A phenylalanine, flanked by methionine, isoleucine and leucine side chains, lies at the heart of a largely helical site on ATP synthase subunit delta from Bacteroidota. The binder is a 63-residue minibinder with two helices. All structures and binding effects described here are computed, and none is measured.

Target sequence: MSSHRAATRYAKSMIELARDEKILDEVYNDMMLFSAVIEQNRVFAVMLKNPIIKHDKKRKILHALFDKRMQKLSILAFDLVTKKNRENILNEIAAEFQVQYNTIKGLQVADITTTIDLDDDLRMKFNELVEEISGKKASLNEIIDESIVGGFILNVGDRRLDQSIKSQLNNIRRELTN

Starting binder: SIHLSMPALEESLRNLDALMLDVERKLAKTPDGSEADRFLVELFAGAVNATMAVKAEMKRRRQ

A model of the two together, with the target as the first chain:
């Protein structure tokens, strides 16, 4: 089983348990916290993947960090994953939980590519556009790419709206050269 | 930490990384359940939390 497929299965089980216990949002916050700690602490991330450190020591470190800061269900899930020698994919499990959570809450993940940082007004307008396209509230992934010259590219699911200057120039060039 | 300069905060991050790496090496050699083992586990976790606090302060100063 691939690490991604395993992470998907662990995340699905955690979501279903968290829903049954009516703590889905709380467990989501726990997964965001775990992801933030991993992202901000490379040595900790590497330690979880180090095969020389015994699994029980990794479990104790996870408890020392999170036992008083997370739901018991989240701690038990980390224990189970570590007991199965899969703590090396805990970050992937947390990320996949967040993806499945967004799906359940009806959030549409959308990529917005521009040449400039979005201000609050533009962000609101792109959120509204994603909602119009998908029927769902947006979760925007904001990408800066100067190579598009100007305008924007919006990806919503399998739909792409390309209003970049780069594409307009390419269209003109193709019409001139066949 | 509120009184430290940005260069001092950056040095603190390097020192915390070095500490965590040293603690990790010692954990690999320490018997399970020993007093030293328990101390090293708490020291590693404390260093992770300190790193988070230093990075949060650095982020706050950029705003």
């Amino acid at each position: 089983m691939s690490s991604h497929r395993a992470a998907t299965r662990y995340a699905k089980s955690m979501i279903e348990l968290a829903r049954d216990e009516k703590i889905l949002d709380e467990v989501y916050n726990d997964m965001m916290l775990f992801s933030a700690v991993i992202e901000q602490n490379r040595v900790f991330a590497v330690m979880l993947k180090n095969p020389i450190i015994k699994h029980d020591k990794k479990r104790k470190i996870l408890h020392a960090l999170f036992d008083k800061r997370m739901q018991k269900l989240s701690i038990l899930a980390f224990d189970l994953v570590t007991k199965k020698n899969r703590e090396n994919i805990l970050n992937e499990i947390a990320a996949e939980f967040q993806v499945q959570y967004n799906t359940i809450k009806g959030l549409q993940v959308a990529d917005i590519t521009t040449t400039i940082d979005l201000d609050d007004d533009l962000r609101m307008k792109f959120n509204e556009l994603v909602e119009e396209i998908s029927g769902k509230k947006a979760s925007l992934n904001e990408i800066i790419d100067e190579s598009i010259v100007g305008g924007f590219i919006l990806n919503v699911g399998d739909r792409r709206l390309d209003q970049s200057i780069k594409s307009q120039l390419n269209n003109i060039r193709r019409e001139l050269t066949n | 930490s509120i009184h430290l300069s940005m260069p001092a905060l950056e040095e603190s991050l390097r020192n915390l990384d070095a500490l965590m790496l040293d603690v990790e090496r010692k954990l690999a050699k320490t018997p399970d359940g020993s007093e030293a083992d328990r101390f090293l586990v708490e020291l590693f976790a404390g260093a992770v939390n300190a790193t988070m606090a230093v990075k949060a302060e650095m982020k706050r100063r950029r705003q």

Initially, the binder's second helix lies across target Phe44, Met47, Ile61 and Leu65, while its first helix covers target Val43. Binder Asp32 and Asp37 pair with a cluster of target lysines. Each step is compared with the baseline, the best design so far.

## Step 1: positions 24 and 45

Our model suggests that changing glutamate 24 to valine and alanine 45 to phenylalanine severely hinders recognition of the target. Binder Glu24 normally touches target Met47 and Ile53 and hydrogen-bonds to Asn50, while binder Ala45 rests against target Ala64 and Leu65. The variant cannot be placed reliably. Crowding by the new ring is plausible, but either substitution could be responsible.

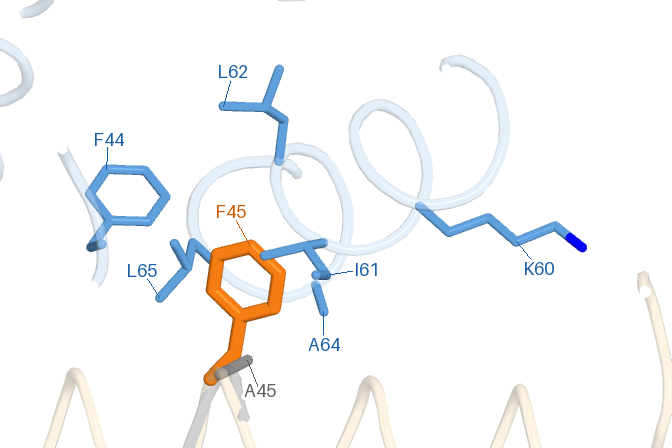
Alanine 45 to phenylalanine, overlaid on the baseline pose near target Ile61, Ala64 and Leu65, with the old side chain gray, the new one orange and target residues blue. Dashes in these pictures mark polar contacts in a single prediction; a bond that most other predictions lack is treated as absent in the text.

## Step 2: positions 47 and 49

With alanine 47 changed to serine and asparagine 49 to phenylalanine, the binder is expected to bind about as well as before. Binder Ser47 only grazes target Asn41. Binder Phe49 trades a hydrogen bond to target Arg69 for packing against Leu65 and Arg69, perhaps an even exchange. The baseline stands.

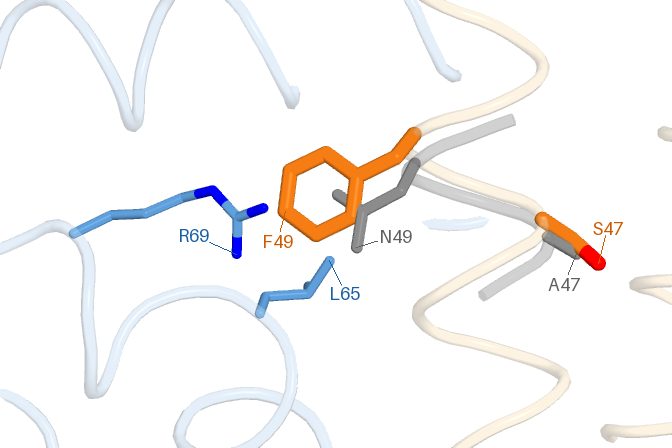
Asparagine 49 to phenylalanine and alanine 47 to serine, with target Leu65 and Arg69.

## Step 3: positions 44 and 51

For phenylalanine 44 to tyrosine with threonine 51 to serine, the predicted outcome is essentially unchanged affinity. Binder Tyr44 keeps the old ring's contacts with target Met47 and Ile61 but leaves target Phe44, which binder Met20 now reaches. Position 51 remains marginal. Neither substitution is kept.

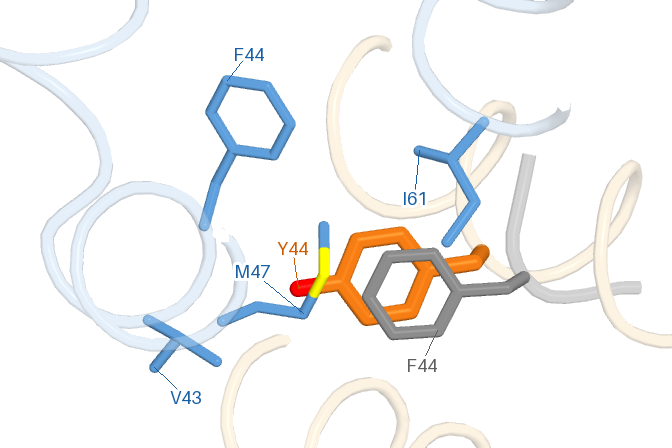
Phenylalanine 44 to tyrosine, with target Val43, Phe44, Met47 and Ile61.

## Step 4: positions 27 and 44

The model indicates that leucine 27 to tyrosine with phenylalanine 44 to tyrosine has little effect on recognition. Binder Tyr27 adds a hydrogen bond to the backbone of target Lys57 and reaches Ile61, but binder Val41 loses that isoleucine. Tyr44 behaves as before. Packing appears merely redistributed, and the baseline stays.

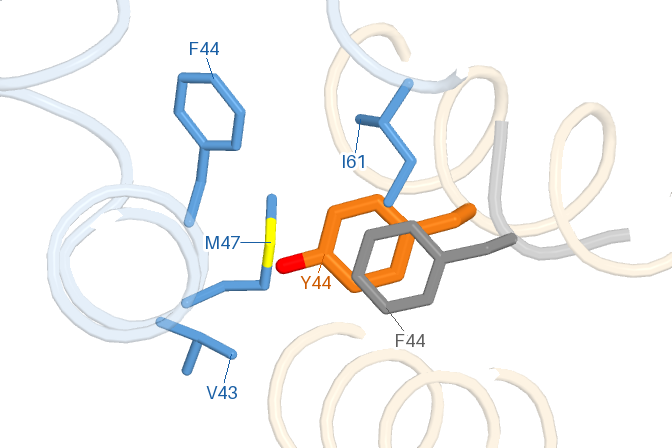
Phenylalanine 44 to tyrosine beside target Phe44, Met47 and Ile61.

## Step 5: positions 49 and 51

Given asparagine 49 to aspartate and threonine 51 to serine, the binder is predicted to bind worse. Binder Asp49 turns the hydrogen bond with target Arg69 into a salt bridge, and Ser51 hardly meets the target. Since Ser51 and Phe49 each appear in neutral variants, one inference is that a charge at position 49 costs more to strip of water than the bridge repays.

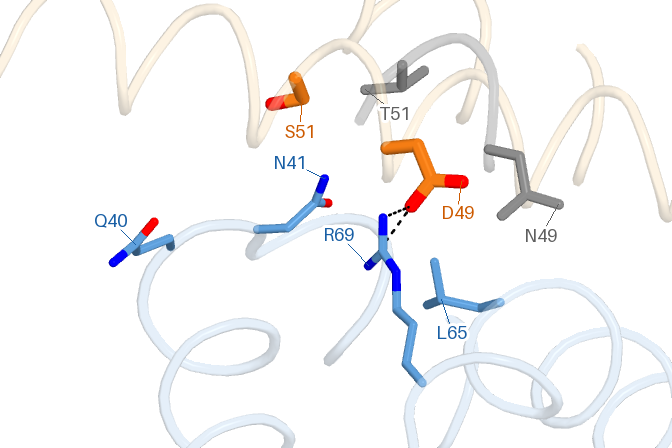
Asparagine 49 to aspartate and threonine 51 to serine, with target Gln40, Asn41, Leu65 and Arg69.

## Step 6: positions 21 and 24

Leucine 21 to valine with glutamate 24 to methionine leaves predicted affinity about the same. Binder Val21 still covers target Val43, although binder Asp17 no longer does. Binder Met24 gives up the hydrogen bond to target Asn50 and spreads over Val43, Val46, Met47 and Ile53. That bond seems dispensable, but the pair is not adopted.

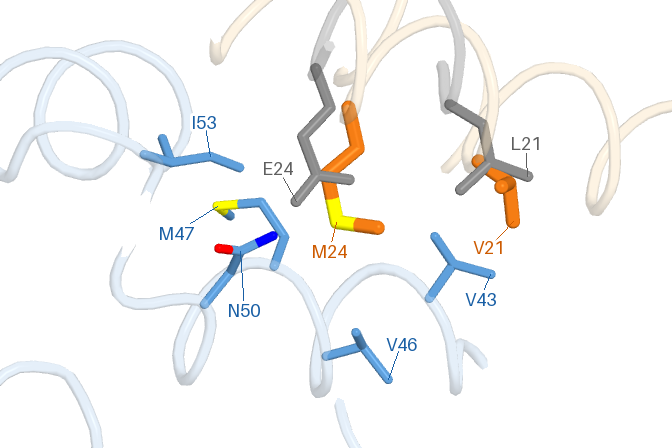
Glutamate 24 to methionine and leucine 21 to valine, with target Val43, Val46, Met47, Asn50 and Ile53.

## Step 7: positions 17 and 55

Our model suggests that aspartate 17 to glutamate with lysine 55 to glutamine hinders recognition. Binder Glu17 still touches target Val43, and binder Gln55 preserves the hydrogen bond to the backbone of target Gln40 while adding packing there. These contacts do not explain the decline.

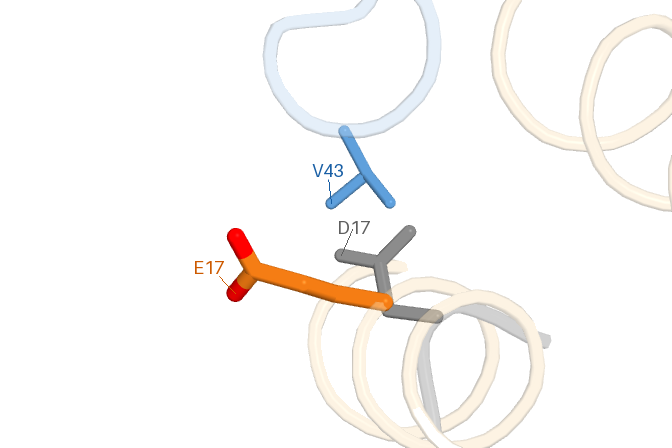
Aspartate 17 to glutamate, with target Val43.

## Step 8: positions 51 and 52

If threonine 51 becomes leucine and methionine 52 becomes isoleucine, the binder is expected to bind far worse. Leu51 remains peripheral, and Ile52 keeps target Val37 but loses Gln40. Binder Val48 also leaves target Phe44, and binder Asp37 loses its salt bridge to target Lys60. The bulkier or branched side chains may shift the second helix.

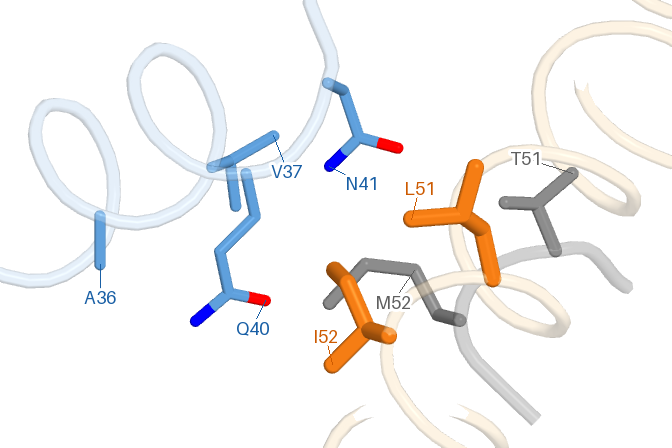
Methionine 52 to isoleucine and threonine 51 to leucine, with target Ala36, Val37, Gln40 and Asn41.

## Step 9: positions 30 and 41

For threonine 30 to tryptophan with valine 41 to aspartate, the prediction is a large loss of affinity. No dependable complex emerges. In the baseline, binder Thr30 makes a backbone hydrogen bond to target Lys57, and binder Val41 sits against target Lys60 and Ile61. Burying a carboxylate beside isoleucine is probably costly, though the tryptophan may also interfere.

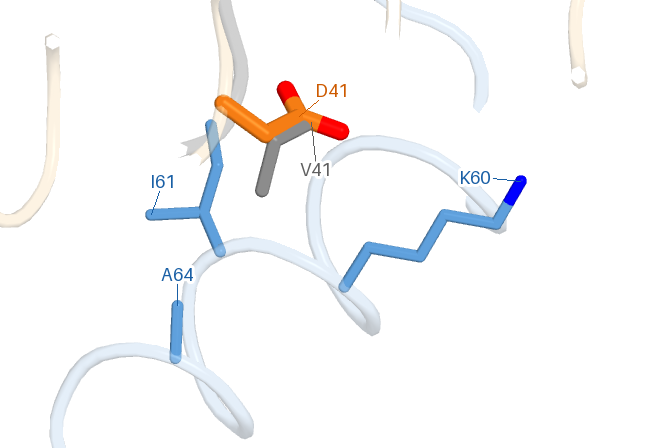
Valine 41 to aspartate, overlaid on the baseline pose with target Lys60, Ile61 and Ala64.

## Step 10: positions 1 and 44

The model suggests that serine 1 to glutamate with phenylalanine 44 to tyrosine enhances recognition. Position 1 makes no stable contact before or after. Binder Tyr44 again lies on target Met47 and Ile61, binder Met20 gains target Phe44, and binder Glu24 loses its bond to target Asn50. Similar packing brings no benefit in steps 3 and 4, so the contacts leave this gain unexplained. Both substitutions enter the baseline.

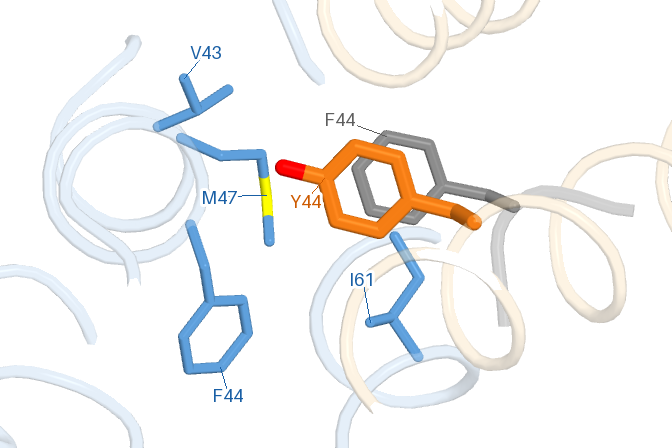
Phenylalanine 44 to tyrosine among target Val43, Phe44, Met47 and Ile61.

## Step 11: positions 27 and 44

With leucine 27 changed to asparagine and tyrosine 44 to arginine, the binder is predicted to bind much worse. Its position on the target becomes uncertain. Binder Leu27 otherwise lies along target Lys57, and binder Tyr44 covers target Met47 and Ile61. Both replacements are more polar, and arginine probably suits that hydrophobic surface poorly.

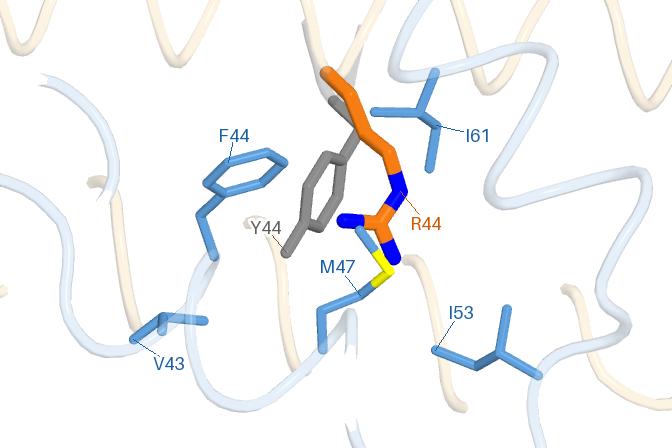
Tyrosine 44 to arginine, overlaid on the baseline pose with target Phe44, Met47, Ile53 and Ile61.

## Step 12: positions 27 and 28

Leucine 27 to glutamine with alanine 28 to valine gives a predicted loss of affinity. Binder Gln27 still lies against target Lys57 but lacks the backbone hydrogen bond, while binder Val28 makes firmer contact with target Ile52. Given the tolerance of tyrosine in step 4, position 27 may prefer a substantial nonpolar surface.

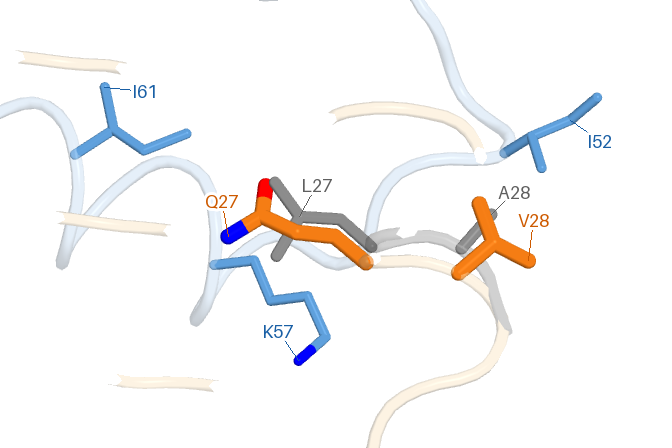
Leucine 27 to glutamine and alanine 28 to valine, with target Ile52, Lys57 and Ile61.

## Step 13: positions 44 and 59

Our model suggests that tyrosine 44 to tryptophan with lysine 59 to histidine strongly hinders recognition. Binder Trp44 extends onto target Val43 and Phe44. Binder His59 hydrogen-bonds to target Asp117, which the lysine only skims, and touches Ile144. However, binder Met20 and Val48 both lose target Phe44, suggesting that the larger ring displaces its neighbours.

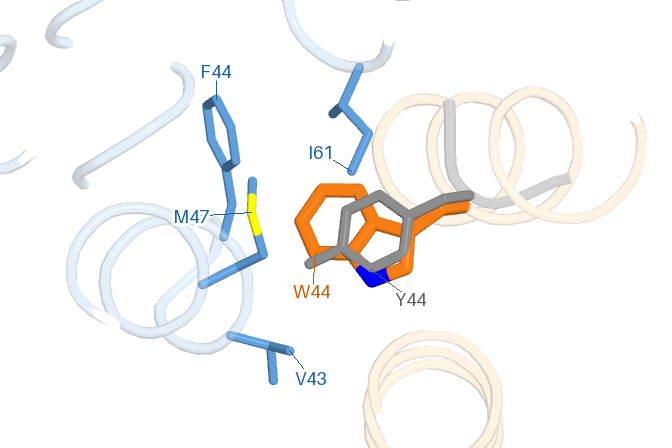
Tyrosine 44 to tryptophan, with target Val43, Phe44, Met47 and Ile61.

## Step 14: positions 44 and 62

If tyrosine 44 becomes isoleucine and arginine 62 becomes histidine, the binder is predicted to bind worse. Binder Ile44 retains target Met47 and Ile61 and adds Phe44. Binder His62 brushes target Glu146, where the arginine has no lasting contact. A branched side chain may fit less well than a flat ring, but the pairing prevents firm attribution.

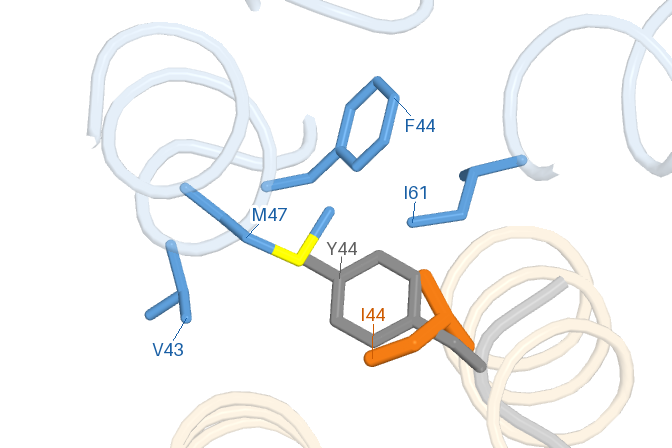
Tyrosine 44 to isoleucine, with target Val43, Phe44, Met47 and Ile61.

## Step 15: positions 20 and 21

For methionine 20 to leucine with leucine 21 to methionine, the predicted outcome is lower affinity. Both positions still touch target Val43, but binder Leu20 loses target Asn41 and Phe44. Methionine's longer, flexible chain probably reaches this surface more easily.

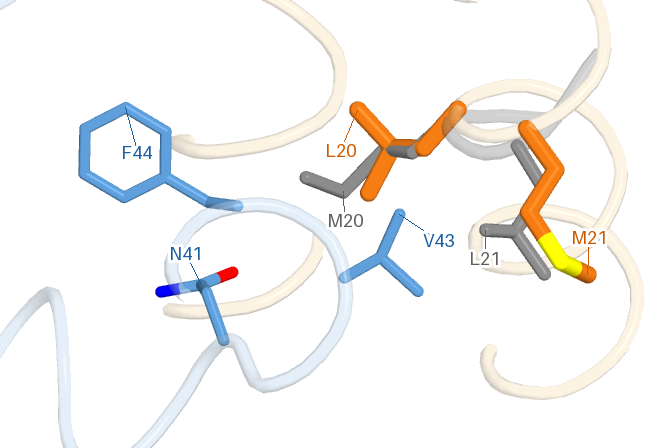
Methionine 20 to leucine and leucine 21 to methionine, with target Asn41, Val43 and Phe44.

## Step 16: positions 37 and 59

The model indicates that aspartate 37 to glutamate with lysine 59 to arginine enhances recognition. Binder Glu37 preserves the salt bridges to target Lys57 and Lys60 and adds packing along Lys60. Binder Arg59 gains a hydrogen bond to target Gln40. Elsewhere, binder Asp32 no longer sits close to the like-charged target Asp56, although binder Leu27 loses its backbone bond to target Lys57. Longer reach may help at either position, and both substitutions are carried forward.

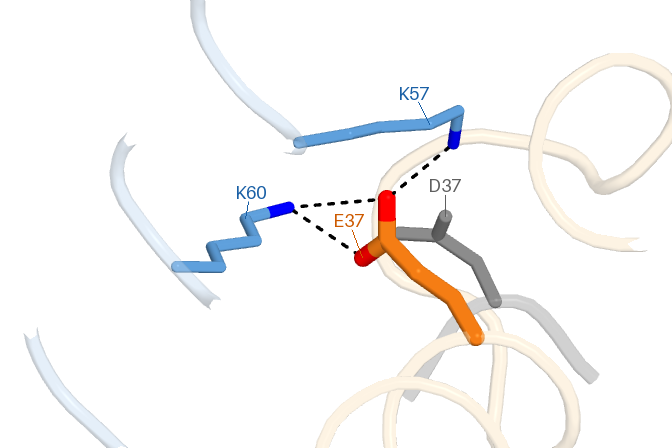
Aspartate 37 to glutamate, with target Lys57 and Lys60.

## Step 17: positions 44 and 51

Given tyrosine 44 to lysine and threonine 51 to serine, the binder is expected to bind far worse. No trustworthy pose is obtained. Binder Thr51 rests on target Asn41 in this baseline, but serine is tolerated there in step 3. The likelier cause is a charge replacing the ring over target Met47 and Ile61, echoing step 11.

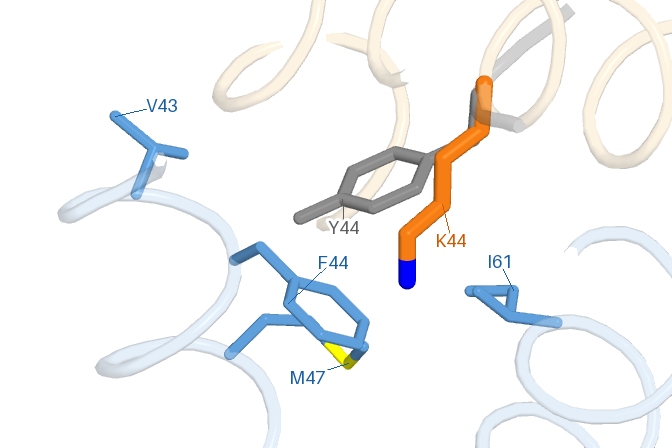
Tyrosine 44 to lysine, overlaid on the baseline pose with target Val43, Phe44, Met47 and Ile61.

## Step 18: positions 45 and 62

Alanine 45 to tryptophan with arginine 62 to asparagine produces a large predicted loss of affinity. Binder Trp45 still meets target Ala64 and Leu65, but binder Asn62 forfeits the salt bridge that Arg62 makes with target Glu146 in this baseline. Binder Val48 loses target Phe44, and binder Asp32 loses target Lys54. Crowding at position 45 and the missing charge could both contribute.

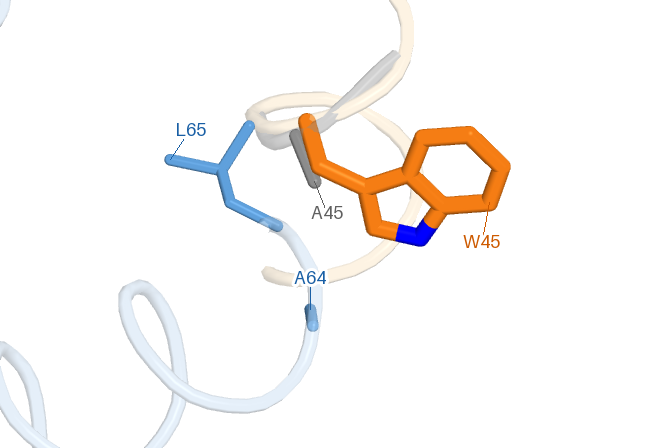
Alanine 45 to tryptophan, with target Ala64 and Leu65.

## What the predictions favor

The best design is the baseline from step 16, carrying serine 1 to glutamate, aspartate 37 to glutamate, phenylalanine 44 to tyrosine and lysine 59 to arginine. Its interface is modelled with confidence, and it is predicted to bind better than the start.

Final binder: EIHLSMPALEESLRNLDALMLDVERKLAKTPDGSEAERFLVELYAGAVNATMAVKAEMRRRRQ

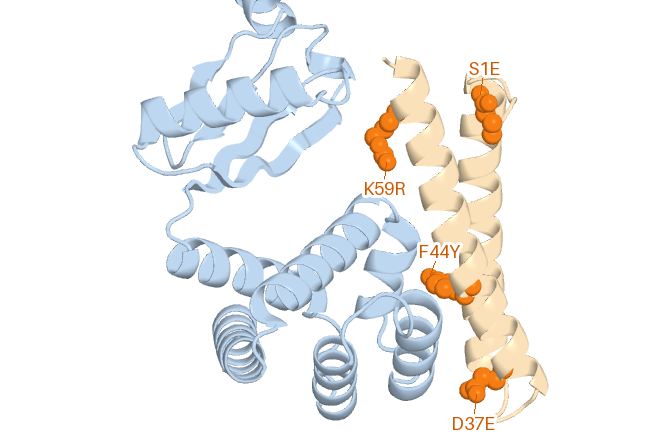
The whole final complex, with the target pale blue, the binder pale orange and side chains that differ from the start as orange spheres.

Because every substitution is tested in a pair, preferences at single positions remain inferences. The predictions favor a hydrophobic centre: tyrosine or phenylalanine at binder position 44 over target Met47 and Ile61, supported by binder Val41, Val48 and a small Ala45. Flexible methionines suit binder position 20, beside target Val43 and Phe44, and position 52, beside target Val37 and Gln40. Leucine or tyrosine fits binder position 27 along target Lys57.

At the rim, the predictions favor binder Asp32 and Glu37 facing target Lys54, Lys57 and Lys60, binder Lys55 and Arg59 at target Gln40, and binder Arg62 near target Glu146. They disfavor charges at binder positions 41, 44 and 49, large rings at 45, and tryptophan or isoleucine at 44. Added contacts alone are a poor guide, especially when they come at the expense of packing around target Phe44.